# Substitutions in a minibinder against Corynebacterium tRNA-specific adenosine deaminase

The target was tRNA-specific adenosine deaminase from Corynebacterium.

Target sequence: MREAIAIARTTPPGDVPVGAIVYGPGGEVVGVGTNRRLANCDPTAHAEVEAIRQAAKNLGTWRLDGCELVVTLEPCTMCAGAILGARVSSLVFGAFEPKTGAVGSVLDALRDPRHLHTVEVRGGVLEAATSQLMSTFFNGLRD

Starting binder sequence: SFERDLRRWIEARVARARREGQEVDDREVRTFFNASLFLFKNQGPKDEQAFLNTMKAVFDDLIDA

Predicted structure:
Amino acid sequence: MREAIAIARTTPPGDVPVGAIVYGPGGEVVGVGTNRRLANCDPTAHAEVEAIRQAAKNLGTWRLDGCELVVTLEPCTMCAGAILGARVSSLVFGAFEPKTGAVGSVLDALRDPRHLHTVEVRGGVLEAATSQLMSTFFNGLRD
Amino acid sequence: SFERDLRRWIEARVARARREGQEVDDREVRTFFNASLFLFKNQGPKDEQAFLNTMKAVFDDLIDA
């Protein structure tokens, strides 16, 4: 998680500071992403989506089974769908997102038992540090 | 190259941190370095020096946290 926080700090100015790393089955980095909605003019360019796309390209496959996604913020509904669609085996996330979080906060789009694919989930990892990353950003916008 | 310059700087920075008595996790350093290469490849930054300076600053934050 500390490494994903570091990646979040590289997020382009104006984008919400979210960092994501996909680890391959051997624990190697295979994909990395930051939020780039503003920077790329792309409403789907969330850290998780960017990391998943890169991992798939680097592994030469659409399937990320055996991979772990580590992200600083609870995935939204869009990213929960991307995680399922990519067949990611494990998700680790930091801060809960009460407004848009889809892995237990607003709803749980990821662990619904009607899904064919099951994802192992661990949330709240380094929650104080990952929450501070978000609050620092939003406080800066108010000033 | 970006890879060579970052590797050299990180190695020197880690060596300094350890001389100053800081505990540095080699797995975190390797993960950060490899993640930085993936970001560089994905973003294709036009200003490589600015990107390098950003990664240096972020690594300082990681080490000092």
């Amino acid at each position: 998680m500390r490494e994903a926080i570091a990646i979040a700090r590289t997020t382009p100015p104006g984008d919400v500071p979210v960092g994501a790393i996909v680890y391959g089955p051997g624990g190697e980095v295979v994909g990395v992403g930051t939020n780039r909605r503003l920077a790329n003019c792309d409403p789907t360019a969330h850290a998780e989506v960017e990391a998943i796309r890169q991992a798939a390209k680097n592994l030469g496959t659409w399937r990320l089974d055996g991979c772990e996604l580590v992200v600083t913020l609870e995935p939204c509904t869009m990213c929960a769908g991307a995680i399922l669609g990519a067949r990611v085996s494990s998700l680790v996330f930091g801060a809960f997102e009460p407004k848009t979080g889809a892995v237990g906060s607003v709803l749980d789009a990821l662990r619904d038992p009607r899904h064919l694919h099951t994802v192992e989930v661990r949330g709240g990892v380094l929650e104080a540090a990952t929450s501070q990353l978000m609050s620092t950003f939003f406080n800066g916008l108010r000033d | 190259s970006f890879e060579r310059d970052l590797r050299r700087w990180i190695e020197a920075r880690v060596a300094r941190a350890r001389r100053e008595g800081q505990e540095v996790d080699d797995r975190e350093v390797r993960t950060f370095f490899n993640a930085s290469l993936f970001l560089f490849k994905n973003q294709g930054p036009k200003d490589e020096q600015a990107f390098l300076n950003t990664m240096k600053a972020v690594f300082d934050d990681l080490i000092d946290a």

All structures and binding outcomes described here were predicted by computation, and none was measured.

## Leu39Ile

The binder carrying Leu39Ile was predicted to bind far more weakly than the starting design, which remained the running best. Leu39, in binder helix 2, had packed against target Thr10 and Val32, whereas the mutant could not be placed reliably. The two side chains are equal in size, so shape probably mattered.

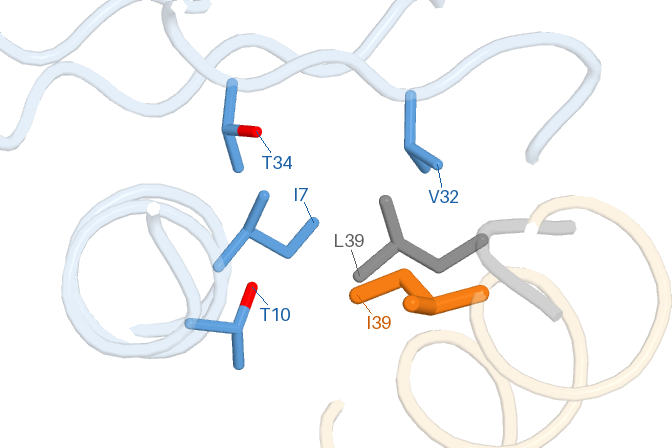
Leu39Ile near target Ile7, Thr10 and Val32, with the old side chain gray, the new one orange and target residues blue. These views use one predicted model apiece and draw its polar contacts as dashes; a bond that most other predictions lack is treated as absent in the text.

## Glu28Tyr

With Glu28Tyr in place, predicted binding was far weaker than for the running best. Glu28 in helix 2 had formed a salt bridge with target Arg2, despite also lying against the like-charged Glu3. Tyrosine gave no dependable complex, plausibly because it removed that charge pairing.

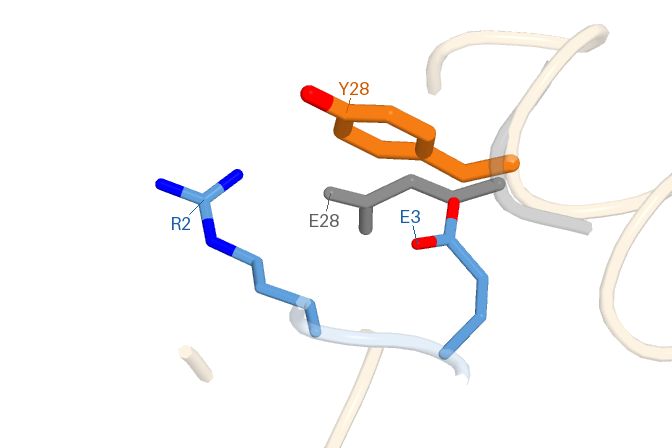
Glu28Tyr beside target Arg2 and Glu3.

## Leu39Tyr

Set against the running best, the Leu39Tyr mutant was far inferior in modelled binding, and its position on the target was uncertain. The space that leucine occupied by target Thr10 and Val32 may not accommodate a large ring with a polar tip.

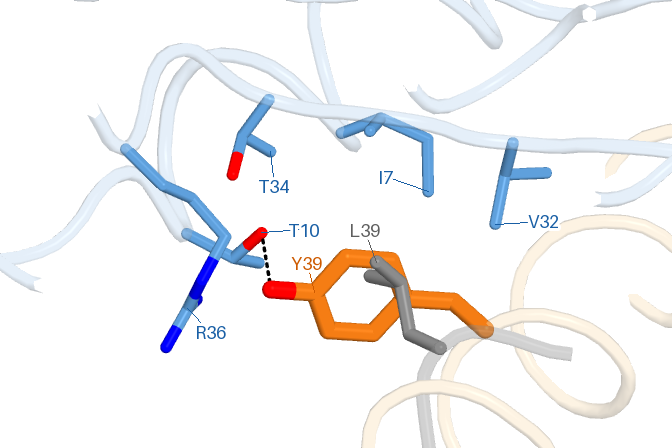
Leu39Tyr among target Ile7, Thr10, Val32 and Arg36.

## Asn42Ala

The binder carrying Asn42Ala roughly matched the running best in predicted binding and was not kept. Asn42 in helix 2 had rested against target Gln54, which alanine only grazed. That contact apparently contributed little.

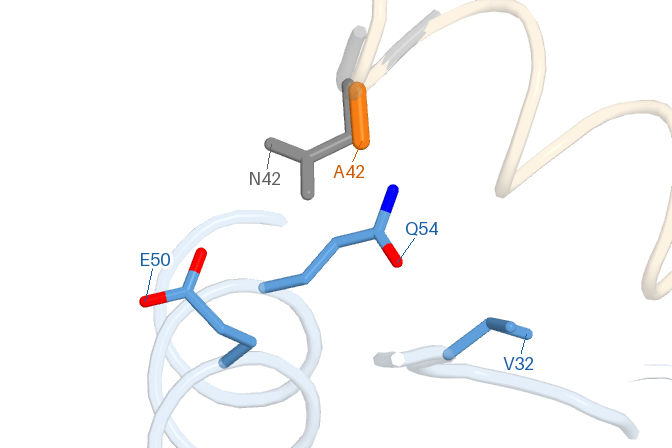
Asn42Ala near target Val32, Glu50 and Gln54.

## Phe38Leu

With Phe38Leu in place, predicted binding was stronger, and this mutant became the running best. Phe38 in helix 2 had contacted target Val29, Val30, Val32, Gln54 and Asn58. Leucine retained the packing against Val29 and Val30 and the backbone hydrogen bond to Gln54. The contacts alone did not explain the gain, although a smaller aliphatic group may have fitted the valines more comfortably.

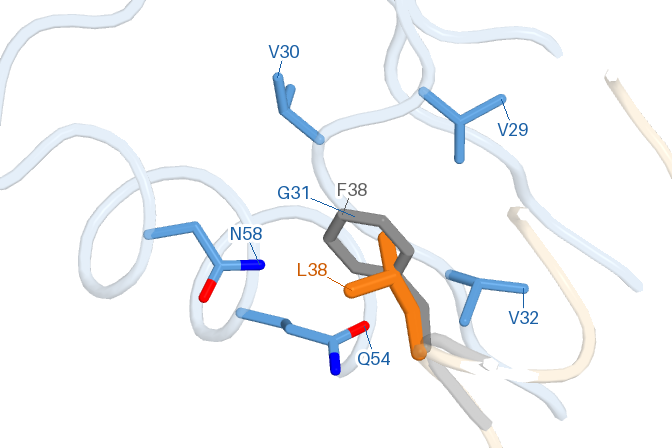
Phe38Leu with target Val29, Val30, Val32, Gln54 and Asn58.

## Glu28Lys

Compared with the new running best, the Glu28Lys mutant was far inferior in computed binding and had no reliable binding mode. Lysine might have complemented target Glu3, but it put a positive charge where glutamate had paired with Arg2. Together with the tyrosine result, this suggested that the salt bridge mattered more than the nearby repulsion.

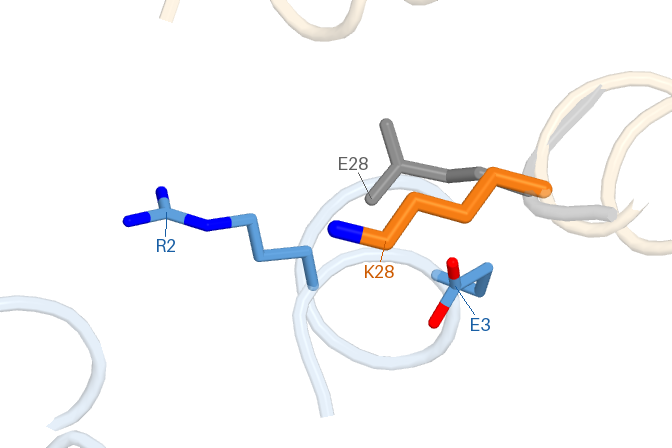
Glu28Lys beside target Arg2 and Glu3.

## Leu62Asp

The binder carrying Leu62Asp fell far short of the running best in predicted binding. Leu62 in helix 3 had packed against target Arg2 and made a backbone hydrogen bond to it. Although aspartate offered an opposite charge, no convincing complex emerged, so nonpolar contact with the arginine probably counted for more here.

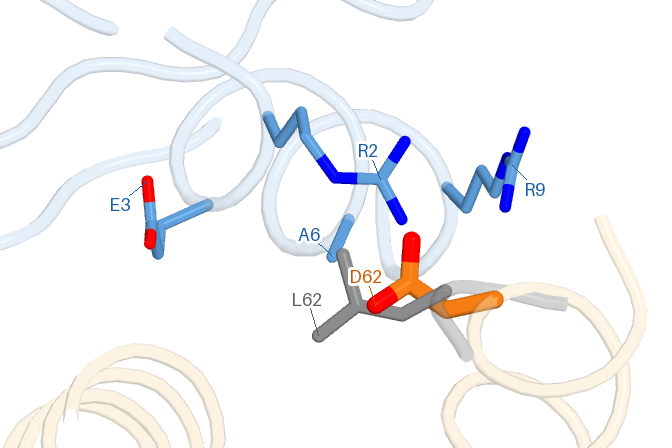
Leu62Asp near target Arg2, Glu3, Ala6 and Arg9.

## Leu62Trp

With Leu62Trp in place, modelled binding was weaker than for the running best. Tryptophan preserved leucine's interactions with target Arg2 and also reached Ala6. Elsewhere, binder Leu39 exchanged target Thr10 for Ile7, binder Thr54 lost Thr10, and binder Glu28 stopped packing against Arg2. The bulky ring seemed to have shifted the wider interface.

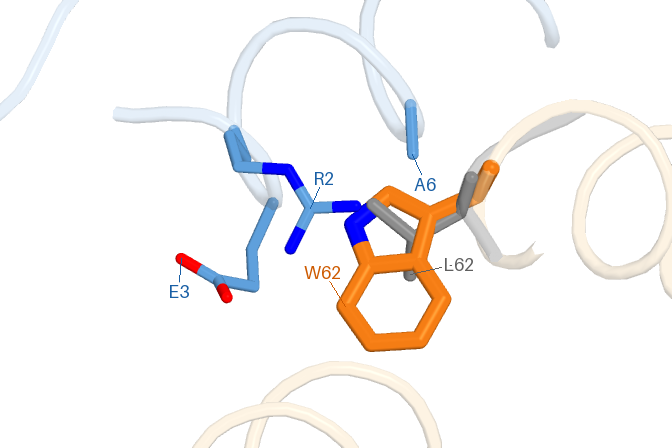
Leu62Trp near target Arg2, Glu3 and Ala6.

## Ala57Ser

The Ala57Ser mutant was essentially indistinguishable from the running best in predicted binding and was not carried forward. Neither residue at this helix 3 position made a persistent target contact, which probably explained the tolerance.

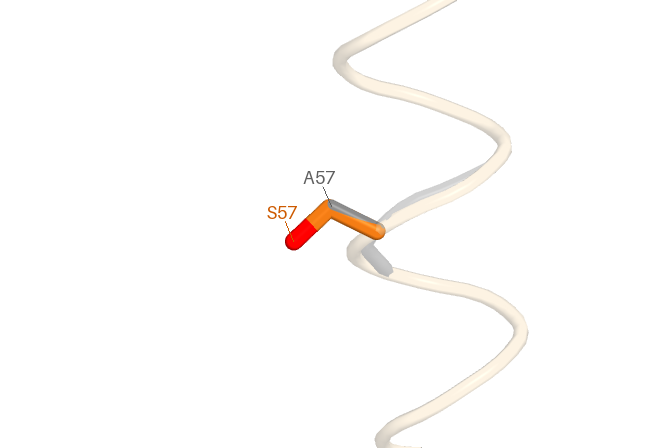
Ala57Ser, with no target residue close enough to draw.

## Leu39Thr

The binder carrying Leu39Thr was predicted to bind far less well than the running best. Leucine's packing against target Thr10 and Val32 gave way to an uncertain arrangement. Threonine is smaller and more polar and, like isoleucine, branches next to the backbone. With tyrosine also disfavored, the site appeared selective for leucine's shape.

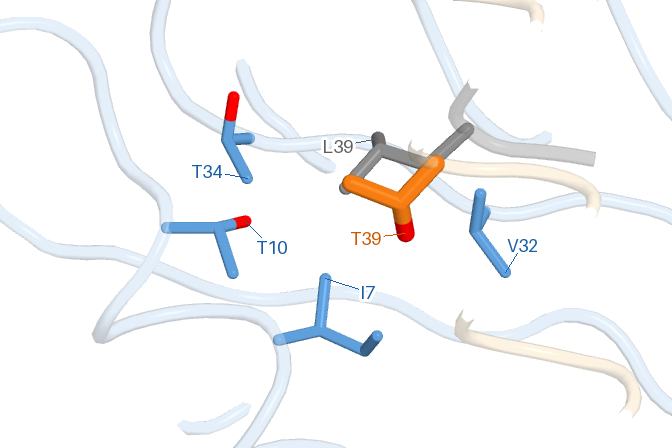
Leu39Thr among target Ile7, Thr10, Val32 and Thr34.

## Thr31Lys

With Thr31Lys in place, computed binding was far weaker than for the running best. Thr31 in helix 2 had sat against target Glu3 and Tyr23, but the mutant could not be positioned with confidence. Crowding by the long lysine may have outweighed any attraction to Glu3.

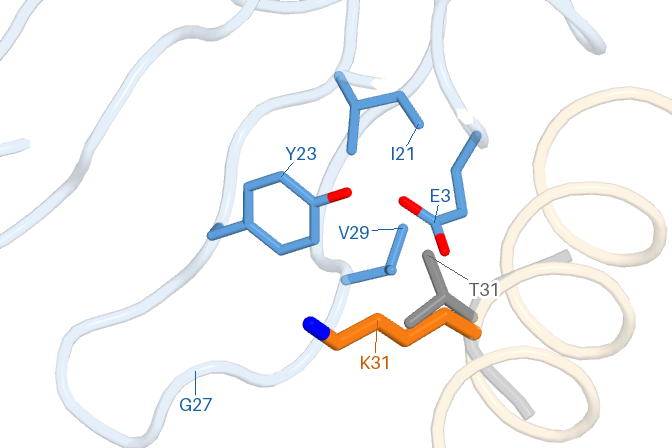
Thr31Lys among target Glu3, Ile21, Tyr23 and Val29.

## Val58His

Against the running best, the Val58His mutant was far inferior in predicted binding. Val58 in helix 3 had met Ala6, Arg9 and Thr10 on a target helix. Histidine yielded no trustworthy complex, perhaps because its polar ring needed more room than the helices allowed.

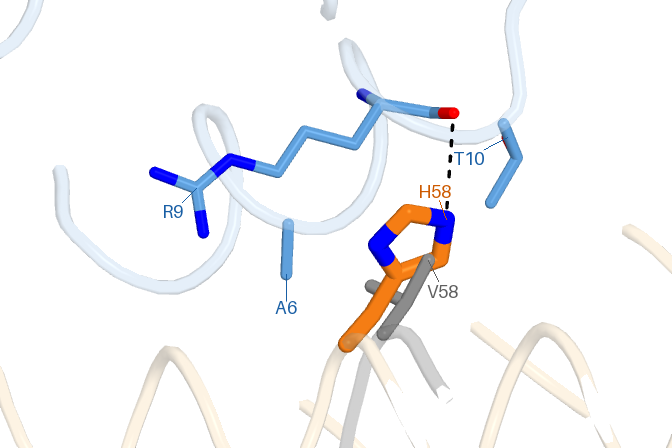
Val58His facing target Ala6, Arg9 and Thr10.

## Gln43Trp

The binder carrying Gln43Trp underperformed the running best in modelled binding. Gln43 in helix 2 had lain against target Arg36, and tryptophan added Pro12 to that contact. Binder Leu38 also gained target Val32, but binder Thr54 and Val58 both lost target Thr10. The added packing apparently came at the expense of helix 3.

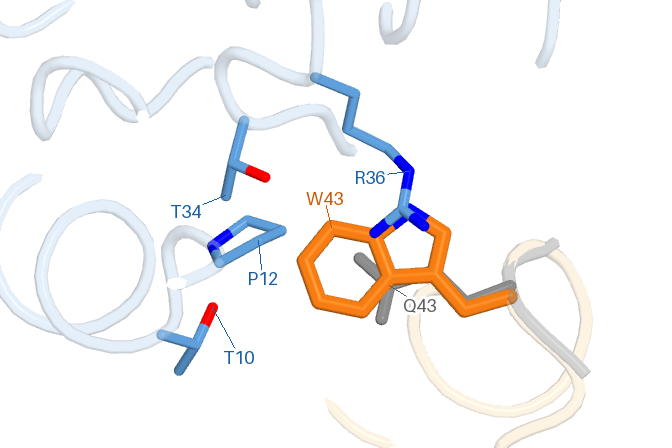
Gln43Trp near target Thr10, Pro12 and Arg36.

## Asn42Gln

With Asn42Gln in place, predicted binding was stronger, and the substitution joined Phe38Leu in the running best. Whereas asparagine had leaned on target Gln54, glutamine formed hydrogen bonds to the backbone of target Val32 and Glu50. Its extra methylene presumably brought the amide within reach of these partners.

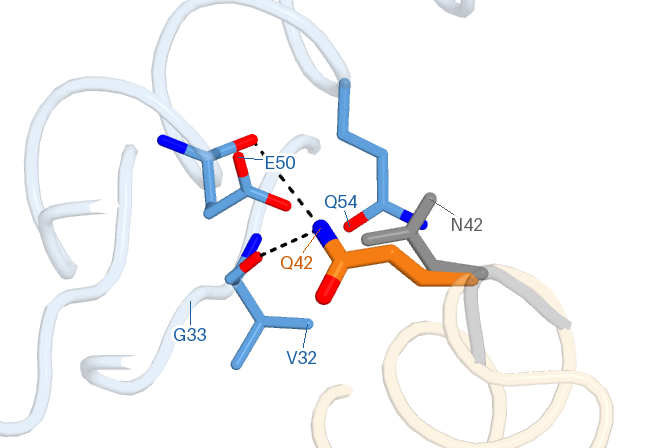
Asn42Gln with target Val32, Gly33, Glu50 and Gln54.

## Gln42Leu

Set against this running best, the Gln42Leu mutant was far inferior in computed binding. Leucine, whose side chain cannot form hydrogen bonds, only brushed target Val32, Glu50 and Gln54. Binder Leu38 gained contact with target Gly31, but binder Gln43 lost a hydrogen bond to target Arg36. The result supported the inference that glutamine's advantage lay in its well-placed amide.

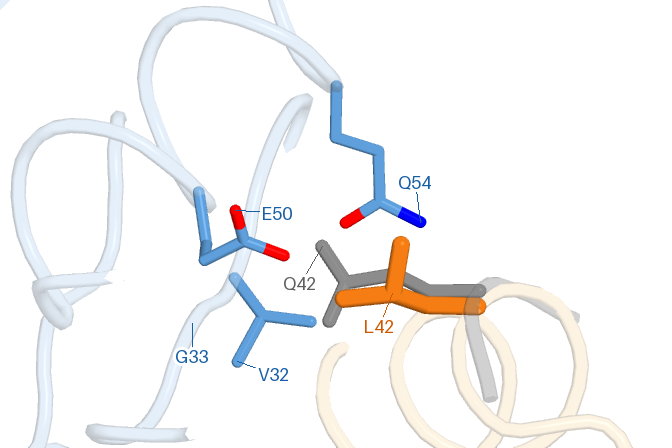
Gln42Leu with target Val32, Gly33, Glu50 and Gln54.

## Leu62Ala

The binder carrying Leu62Ala lagged far behind the running best in predicted binding. Alanine lost leucine's interactions with target Arg2 and scarcely reached Arg9. Packing also disappeared between binder Glu28 and target Arg2, and between binder Thr54 and target Thr10. Taken with aspartate and tryptophan, this pointed to a need for a medium-sized nonpolar residue.

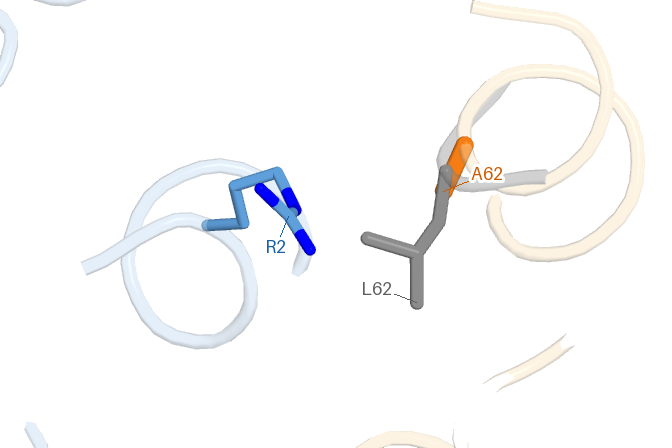
Leu62Ala beside target Arg2.

## Leu38Val

With Leu38Val in place, modelled binding was far weaker than for the running best. Leucine had covered target Val29, Val30 and Val32, with a backbone hydrogen bond to Gln54, while valine left the binding mode unresolved. Shrinking this position thus had a limit, perhaps because valine is too short or less suited to a helix.

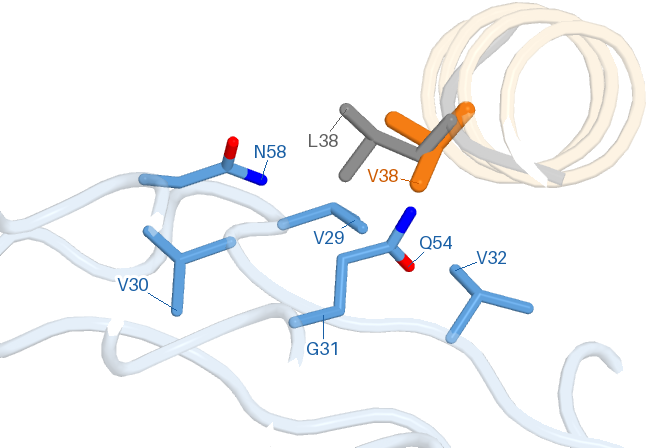
Leu38Val with target Val29, Val30, Val32 and Gln54.

## Asn34Thr

The Asn34Thr mutant was about equal to the running best in predicted binding and was not retained. Threonine at this helix 2 position packed against target Val29, which asparagine had only skimmed, but the closer contact brought no evident benefit.

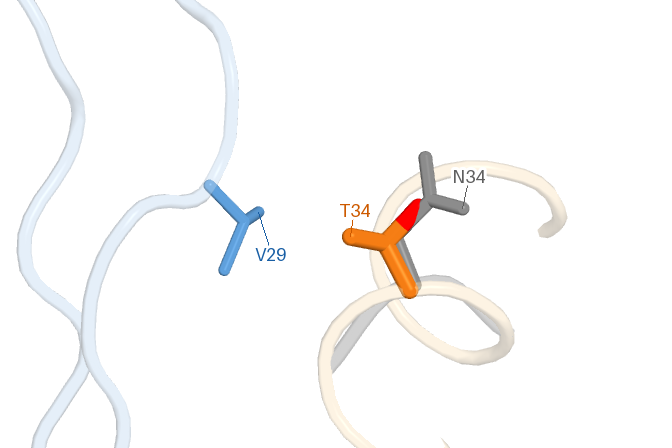
Asn34Thr beside target Val29.

## Val58Ala

The binder carrying Val58Ala outperformed the running best in predicted binding and replaced it. Valine had packed against target Ala6, Arg9 and Thr10, whereas alanine made only glancing contact with Ala6 and Thr10. Binder Asp61 gained packing against target Arg9, and binder Leu39 lost target Thr10. The smaller residue may have let helix 3 settle more favorably, consistent with the poor result for histidine.

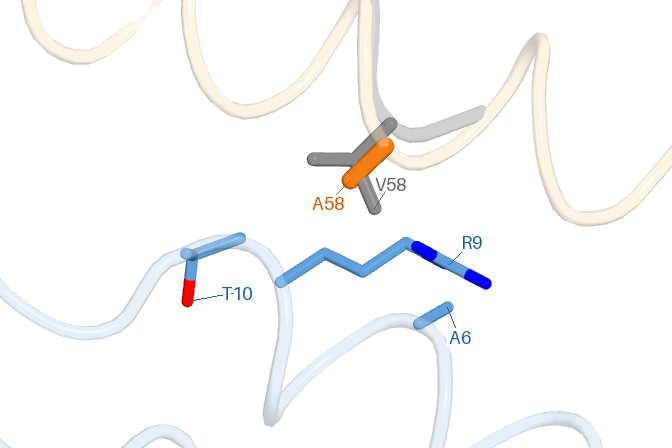
Val58Ala facing target Ala6, Arg9 and Thr10.

## Phe38Leu/Asn42Gln/Val58Ala

The best design overall carried Phe38Leu/Asn42Gln/Val58Ala. It ranked far above the starting design in predicted binding, and its interface was modelled with confidence.

Final binder sequence: SFERDLRRWIEARVARARREGQEVDDREVRTFFNASLLLFKQQGPKDEQAFLNTMKAAFDDLIDA

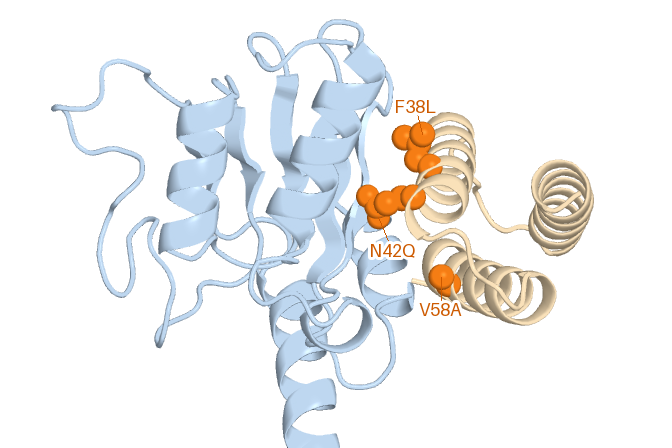
The final complex, with the target pale blue, the binder pale orange and the Phe38Leu/Asn42Gln/Val58Ala side chains as orange spheres.

## What the predictions favored

The predictions favored leucine at three binder positions: 38 against target Val29 to Val32, 39 against target Ile7 and Val32, and 62 against target Arg2. Aromatic or shorter side chains fared worse at each, as did isoleucine at 39.

The preferred polar residues were binder Glu28, salt-bridged to target Arg2, and binder Gln42, whose amide reached the target backbone at Val32 and Glu50. Removing or reversing the charge at 28, or putting leucine at 42, was strongly disfavored.

Elsewhere, added bulk was best avoided. Alanine was preferred to valine or histidine at binder position 58, threonine to lysine at 31, and glutamine to tryptophan at 43, while positions 34 and 57 tolerated the modest substitutions tried. Overall, the models favored a matching shape and well-placed polar groups over larger side chains that touched more of the target.